Interviewer: A proline sits where a loop enters a helix on the target, a bacterial KilA-N domain-containing protein.

Target: MIRNWLRTRDTIEFLGLWESIHNSNFNPVEFDGFRKEAGANAFTLSPSQWINKTHAIGIVSKSGRYGGTFAHSDIALEFASWISAEFKLYLIQDYKRLKSDENSRLSLNWNLNREIAKIKGL

Starting nanobody: QVQLVESGGGLVQAGGSLRLSCAASGFTLPIYLMAWYRQAPGKEREWVAAIDPKYGIPKYADSVKGRFTISRDNAKNTVYLQMNSLKPEDTAVYYCYVSDYDSYWGQGTQVTVSA

Here is the predicted structure of the unmutated complex.
Amino acid sequence: MIRNWLRTRDTIEFLGLWESIHNSNFNPVEFDGFRKEAGANAFTLSPSQWINKTHAIGIVSKSGRYGGTFAHSDIALEFASWISAEFKLYLIQDYKRLKSDENSRLSLNWNLNREIAKIKGL
Amino acid sequence: QVQLVESGGGLVQAGGSLRLSCAASGFTLPIYLMAWYRQAPGKEREWVAAIDPKYGIPKYADSVKGRFTISRDNAKNTVYLQMNSLKPEDTAVYYCYVSDYDSYWGQGTQVTVSA
């Protein structure tokens, strides 16, 4: 499952963006190489290869009896959304509901929002 | 048609400074990396500095940290490399590199640092 996730270009692009923002030691050249190879039938990428080559910190691979792959929560949510379309839809809908609640409290500018919404055909 | 136009190379004494420029045009796809590479005679091309075109977050090779600064002007889609405290070991052809779904290289600009 993780191997299939890591071989996709969209995943590598997400991870690269996250590391670019949060990791001062990230190697963007190795990321670019992986991004260009991603999606090819022969391309594979393990968590260890990603971490060792790019100096990524958003995922951590530990060996041994209690080892495994661990991820920052942003990345774990992206992985869950990749696995499950139902979960992805839930996240999208829950975000929209939360923003609707926030906008209701800030309803002073309803007329302005109506003017912006007239931008159509986009 | 993607075009990369480099400038700013030249001859400078050790301890001196140069500023390289690379103007990028013709991109219609998202750009994922803008970078400078260099290649000294008889050596492989090596990465020097990179910048995220969207957030402007710079990254550097260890050999240039603290001496070189990469920056960009999003309005002009131009990337710069400010090179300070230059050493003879910095002598190389410097290449602008831009990556979208494909790789694009400039023609290179010679930087020569004399002792």
């Amino acid at each position: 499952m993780i191997r299939n996730w890591l071989r996709t270009r969209d995943t590598i692009e997400f991870l690269g963006l996250w590391e670019s923002i949060h990791n001062s030691n990230f190697n963007p050249v190795e990321f670019d190489g992986f991004r260009k190879e991603a999606g090819a039938n022969a391309f594979t990428l393990s968590p260890s290869q990603w971490i060792n080559k790019t100096h990524a910190i958003g995922i951590v691979s530990k060996s041994g009896r209690y080892g495994g792959t661990f991820a920052h929560s942003d990345i774990a949510l992206e992985f869950a959304s990749w696995i499950s379309a139902e979960f992805k839809l839930y996240l999208i809908q829950d975000y929209k509901r939360l923003k609707s609640d926030e906008n209701s409290r800030l309803s002073l500018n309803w007329n302005l929002n109506r003017e912006i919404a007239k931008i159509k055909g986009l | 048609q993607v075009q990369l136009v480099e400038s700013g190379g030249g001859l400078v004494q050790a301890g001196g400074s140069l500023r390289l420029s690379c103007a990028a045009s013709g991109f219609t796809l998202p750009i994922y990396l803008m970078a400078w590479y260099r290649q000294a005679p008889g050596k492989e091309r090596e990465w020097v500095a990179a910048i995220d075109p969207k957030y402007g977050i710079p990254k550097y090779a260890d050999s240039v940290k603290g001496r070189f600064t990469i920056s960009r002007d999003n309005a002009k889609n131009t990337v710069y490399l400010q090179m300070n405290s230059l050493k003879p070991e910095d002598t190389a052809v410097y290449y602008c590199y831009v990556s979208d779904y494909d790789s694009y290289w400039g023609q290179g600009t010679q930087v020569t640092v004399s002792a």

How should we read what follows?

Designer: That proline is Pro28, and numbering runs sequentially along each chain, with no antibody scheme. Every structure, and every verdict on binding, comes from computation rather than measurement.

Interviewer: Take the binder's tyrosine 55 to glutamine in CDR2, with tyrosine 97 to glutamine and aspartate 102 to leucine in CDR3. The old residues contact the target's Leu17, Asp32 and Lys36, respectively. Real talk, is this bad news for binding?

Designer: Yes, predicted binding suffers badly, and no reliable pose emerges. The three mutations can't be judged separately.

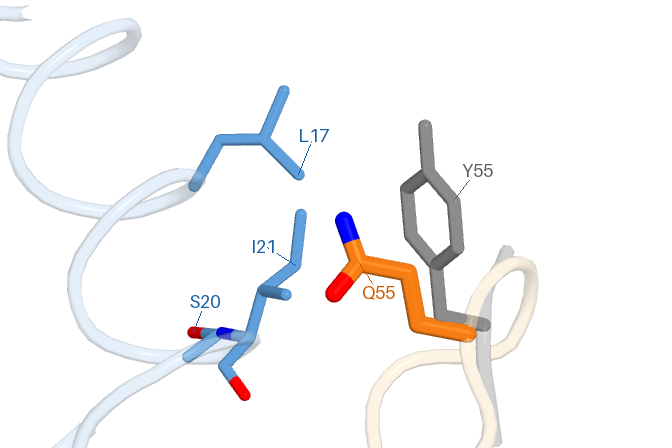
Tyrosine 55 to glutamine near the target's Leu17, Ser20 and Ile21, with old side chain gray, new orange and target residues blue. Each close-up shows one of several predicted models, with close polar atoms joined by dashes; the text counts only contacts that most of the models share.

Interviewer: Leu33, in CDR1, rests against the target's Pro28 and Asp32. Does leucine 33 to tryptophan make a weaker or stronger partner?

Designer: Far weaker, the prediction says, with no dependable placement. The double ring is probably too bulky here.

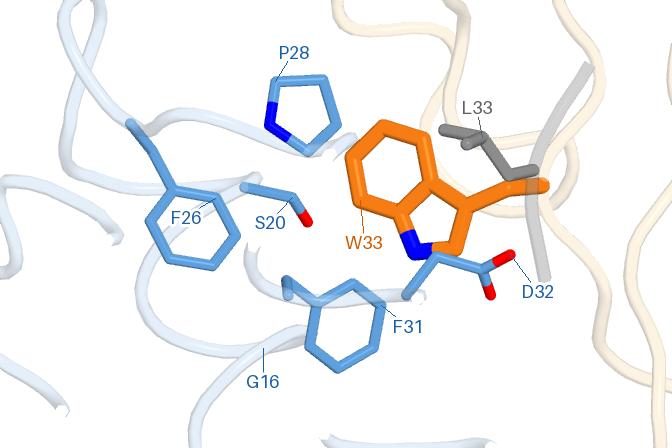
Leucine 33 to tryptophan near the target's Pro28, Phe31 and Asp32.

Interviewer: CDR2's Lys59 hydrogen-bonds to the target backbone at Ser20 and Asn23 and leans on Ser20 and Pro28. Is binding impaired by lysine 59 to tyrosine?

Designer: Yes, severely in the model, and the pose is uncertain. Tyrosine presumably can't replace a flexible amine reaching two backbone oxygens.

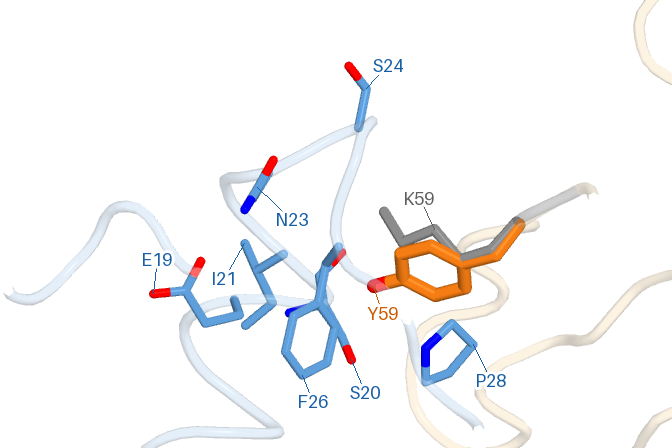
Lysine 59 to tyrosine near the target's Ser20, Asn23 and Pro28.

Interviewer: What about isoleucine 57 to valine, aspartate 100 to tyrosine and tyrosine 101 to serine? Ile57 touches the target's Ser20 and Ile21, Asp100's backbone bonds to its Arg35, and Tyr101 grazes its Arg9 and Lys36. Bad news?

Designer: Neutral news, computationally, so the start remains the running best. The new residues only brush the target, and Ser99 loses its bond to Arg35. Gains elsewhere may compensate, including a salt bridge from the binder's Asp52 to that arginine.

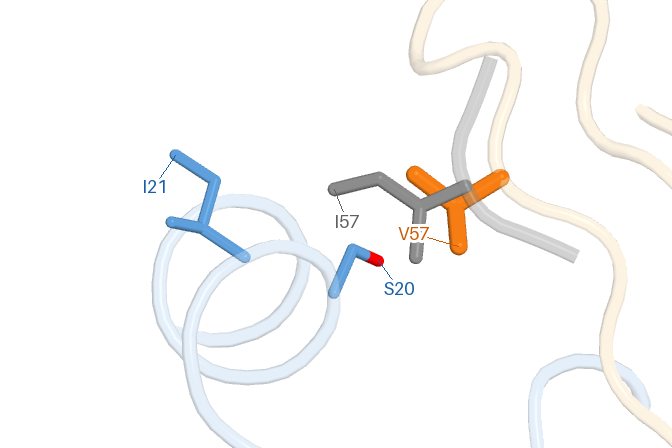
Isoleucine 57 to valine beside the target's Ser20 and Ile21.

Interviewer: Now leucine 33 to glycine, isoleucine 57 to valine and tyrosine 101 to asparagine, changing residues by the target's Pro28, Ile21 and Arg9. Weaker or stronger?

Designer: Much weaker, by prediction, without a credible pose. Losing leucine's packing is a plausible cause, though it isn't isolated.

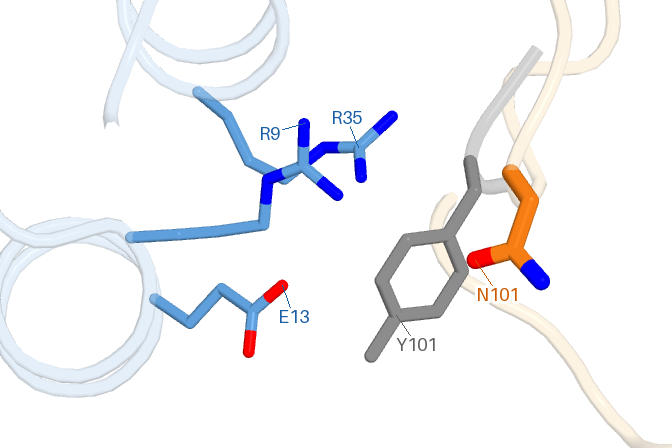
Tyrosine 101 to asparagine near the target's Arg9, Glu13 and Arg35.

Interviewer: CDR3's Ser99 hydrogen-bonds to the target's Asp32, Arg35 and Lys36. Does serine 99 to glutamine impair binding?

Designer: Yes, a large predicted loss, with no settled pose. Glutamine is polar too, but perhaps too long.

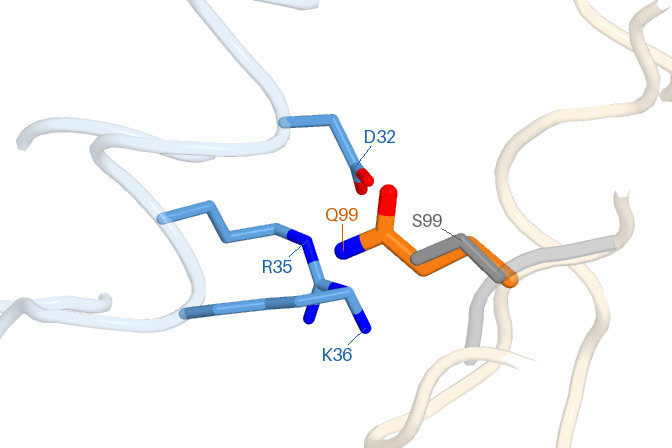
Serine 99 to glutamine among the target's Asp32, Arg35 and Lys36.

Interviewer: And is serine 99 to leucine, amid those same partners, bad news?

Designer: Yes, modelled binding falls sharply, again without a trustworthy pose. Leucine adds bulk and removes the hydroxyl, so this spot likely wants something small and polar.

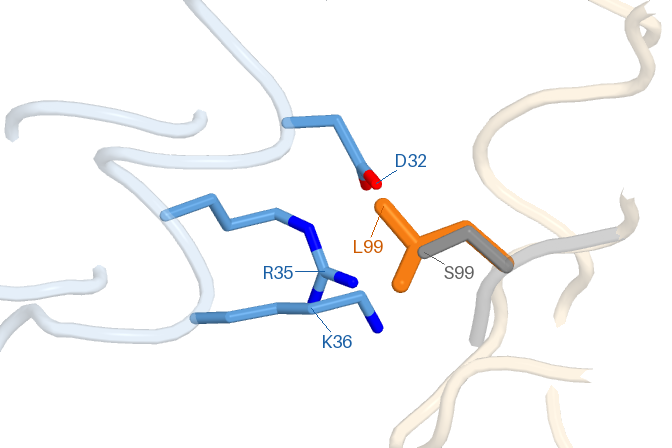
Serine 99 to leucine among the target's Asp32, Arg35 and Lys36.

Interviewer: Consider leucine 33 to aspartate, aspartate 102 to methionine and serine 103 to glycine. Leu33 meets the target's Pro28 and Asp32; the others bond to its Lys36. Weaker or stronger?

Designer: Predicted to be far weaker, and not convincingly docked. The new aspartate might repel the target's Asp32, but the other mutations could contribute.

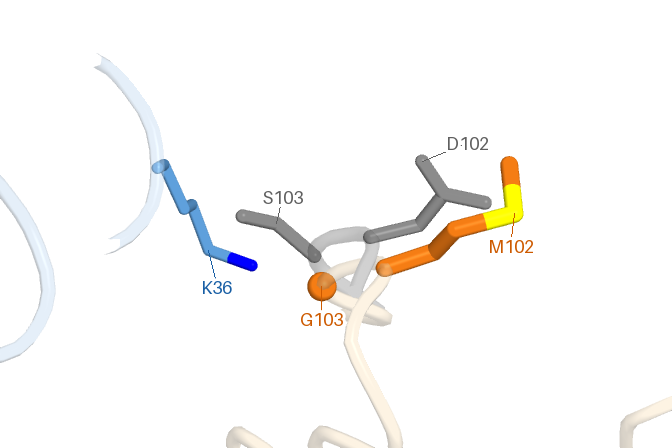
Aspartate 102 to methionine and serine 103 to glycine near the target's Lys36.

Interviewer: Is binding impaired by leucine 33 to methionine, lysine 59 to histidine and serine 99 to tyrosine? The originals touch the target's Pro28, Ser20 and Asp32, among others.

Designer: Yes, it's computed to be worse, with the pose unresolved. Each position has already proved sensitive alone, so any could be responsible.

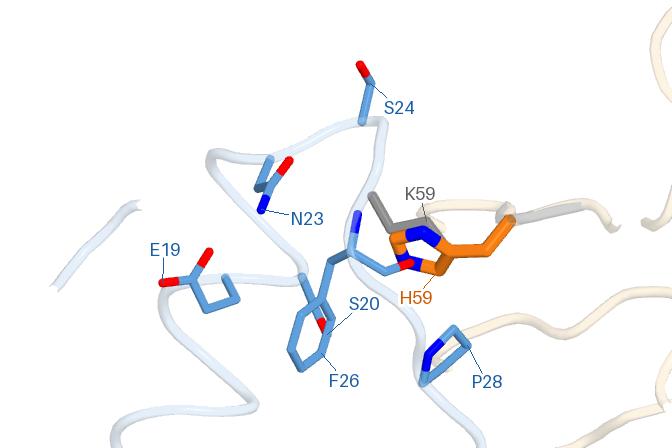
Lysine 59 to histidine near the target's Ser20, Asn23 and Pro28.

Interviewer: CDR1's Tyr32 lies against the target's Arg35. Is tyrosine 32 to aspartate bad news?

Designer: No, predicted binding is about level, and the running best stands. The aspartate forms a salt bridge with the target's Arg9 and a backbone bond to Arg35. However, it approaches the target's own Asp32, and CDR3 loses hydrogen bonds. These effects may cancel.

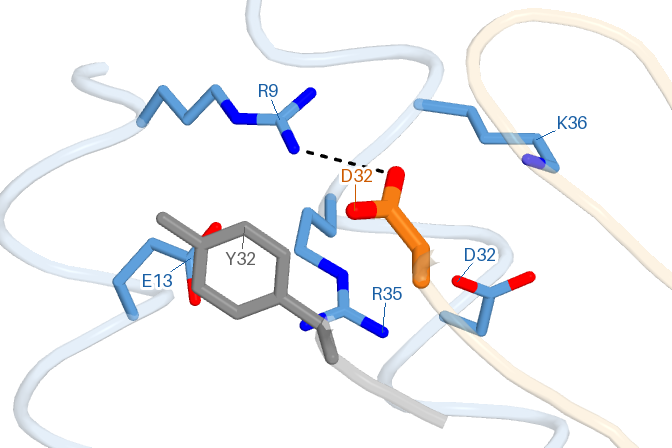
Tyrosine 32 to aspartate near the target's Arg9, Asp32 and Arg35.

Interviewer: The binder's Ala50 touches the target's Pro28, while Ser99 and Ser103 both bond to its Lys36. With alanine 50 to phenylalanine, serine 99 to threonine and serine 103 to threonine, weaker or stronger?

Designer: Weaker, the model suggests, and it offers no firm pose. Every mutation adds bulk, so crowding is possible.

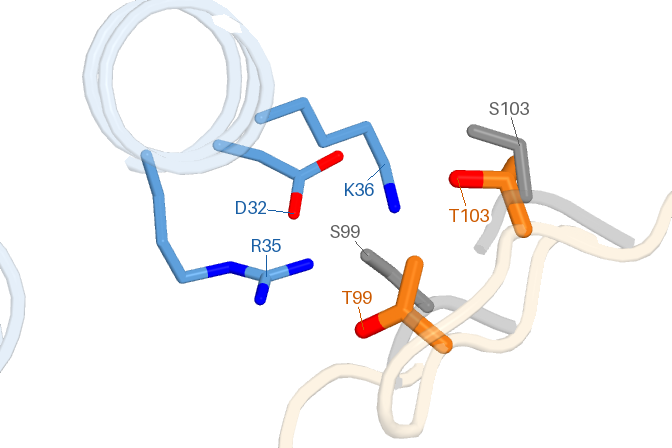
Serine 99 to threonine and serine 103 to threonine near the target's Asp32, Arg35 and Lys36.

Interviewer: Back to the ring against the target's Arg35. Does tyrosine 32 to asparagine impair binding?

Designer: Not at all; predicted binding is enhanced, making this the running best. Asn32 keeps the Arg35 contact and adds a backbone bond to it, and Leu33 reaches the target's Val29, though CDR3 sheds some bonds. Asparagine may offer aspartate's fit without the repulsion.

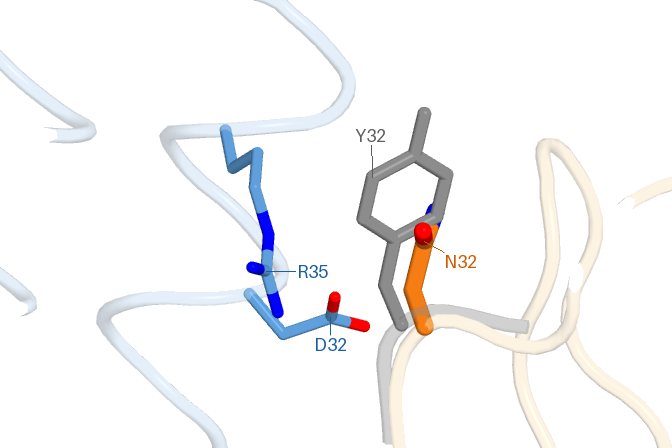
Tyrosine 32 to asparagine beside the target's Asp32 and Arg35.

Interviewer: On that mutant, Tyr55 sits against the target's Leu17. Is tyrosine 55 to leucine bad news?

Designer: No, good news: modelled binding rises, and this becomes the running best. Leu55 still meets Leu17, while Ile57 loses touch with the target's Ser20. An aliphatic side chain may fit better, but the contacts don't explain the gain.

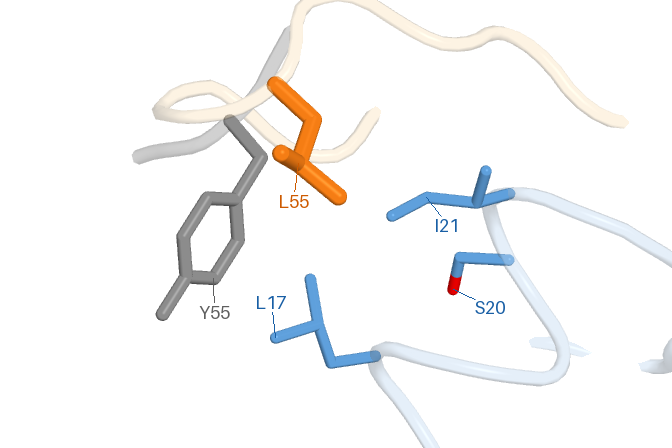
Tyrosine 55 to leucine near the target's Leu17, Ser20 and Ile21.

Interviewer: Then leucine 55 to tryptophan, tyrosine 97 to phenylalanine and serine 99 to phenylalanine. Leu55 covers the target's Leu17, the other two bond to its Asp32, and Tyr97 also to Lys36. Weaker or stronger?

Designer: Far weaker in the prediction, with no believable pose. Losing both hydroxyls could matter, as could the added bulk.

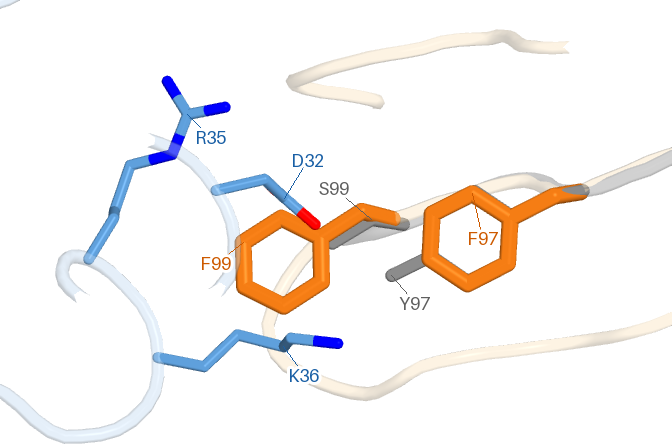
Serine 99 to phenylalanine and tyrosine 97 to phenylalanine near the target's Asp32, Arg35 and Lys36.

Interviewer: Is binding impaired by leucine 55 to isoleucine, tyrosine 101 to glutamate and serine 103 to aspartate? Leu55 touches the target's Leu17. Tyr101 now rests on its Arg9 and Arg35 and bonds to Glu13, and Ser103 bonds to its Lys36.

Designer: No, it's predicted to improve, and all three carry into the running best. Ile55 contacts the target's Leu17 and Ser20. Glu101 forms a salt bridge with Arg9, Asp103 with Lys36, and the unchanged Asp52 with Arg35, though Leu33 leaves Pro28 and Tyr97 releases Asp32. Charge matching probably helps, but no single mutation can take credit.

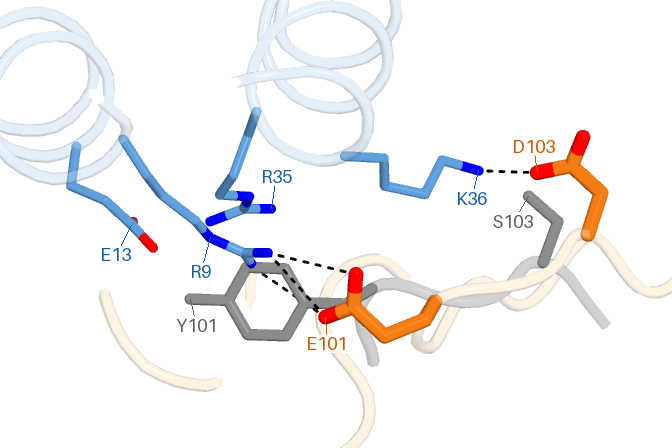
Tyrosine 101 to glutamate and serine 103 to aspartate near the target's Arg9, Arg35 and Lys36.

Interviewer: CDR2's Ala50 still touches the target's Pro28. Is alanine 50 to lysine bad news?

Designer: Yes, computed binding drops steeply, and the pose is unclear. A long, charged side chain probably can't fit against the proline.

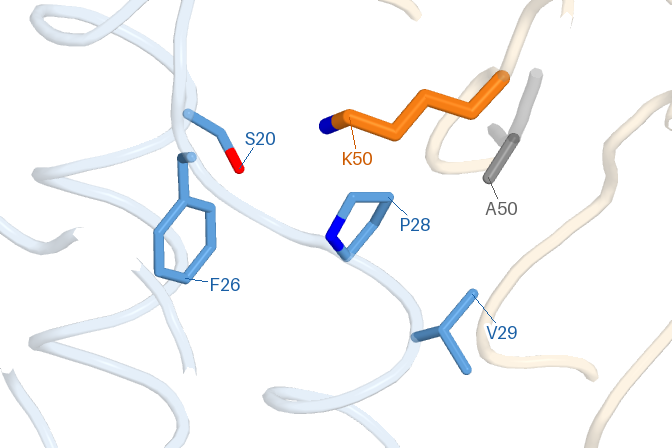
Alanine 50 to lysine near the target's Phe26, Pro28 and Val29.

Interviewer: Which design comes out ahead overall?

Designer: The mutant with Asn32, Ile55, Glu101 and Asp103. It's predicted to bind far better than the start, with moderate confidence in its interface.

Its sequence: QVQLVESGGGLVQAGGSLRLSCAASGFTLPINLMAWYRQAPGKEREWVAAIDPKIGIPKYADSVKGRFTISRDNAKNTVYLQMNSLKPEDTAVYYCYVSDEDDYWGQGTQVTVSA

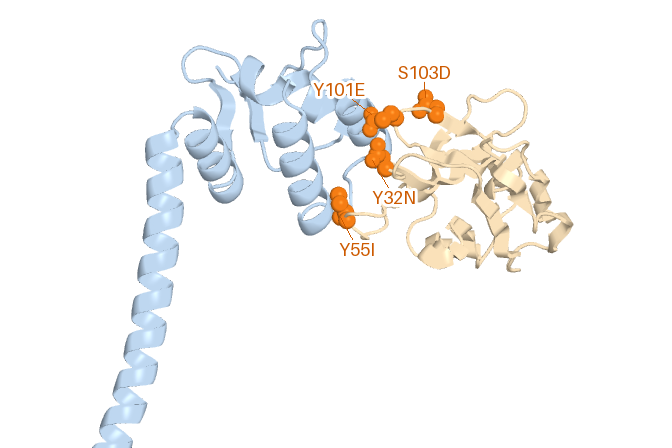
The final complex, target pale blue and binder pale orange, with mutated side chains as orange spheres.

Interviewer: So what does this target want?

Designer: The predictions favor nonpolar cover for its Pro28 and Val29, from the binder's Leu33, Tyr37, Trp47 and small Ala50, and aliphatic residues at 55 and 57 for its Leu17 and Ile21. They favor Lys59 reaching the target's backbone, compact Ser99 bonding to its Asp32 and Lys36, and neutral Asn32 against its Arg35. Acidic residues at 52, 101 and 103 appear to suit its Arg35, Arg9 and Lys36. They argue against extra bulk at binder positions 33, 50 and 99, replacing Lys59, and putting negative charge beside the target's Asp32.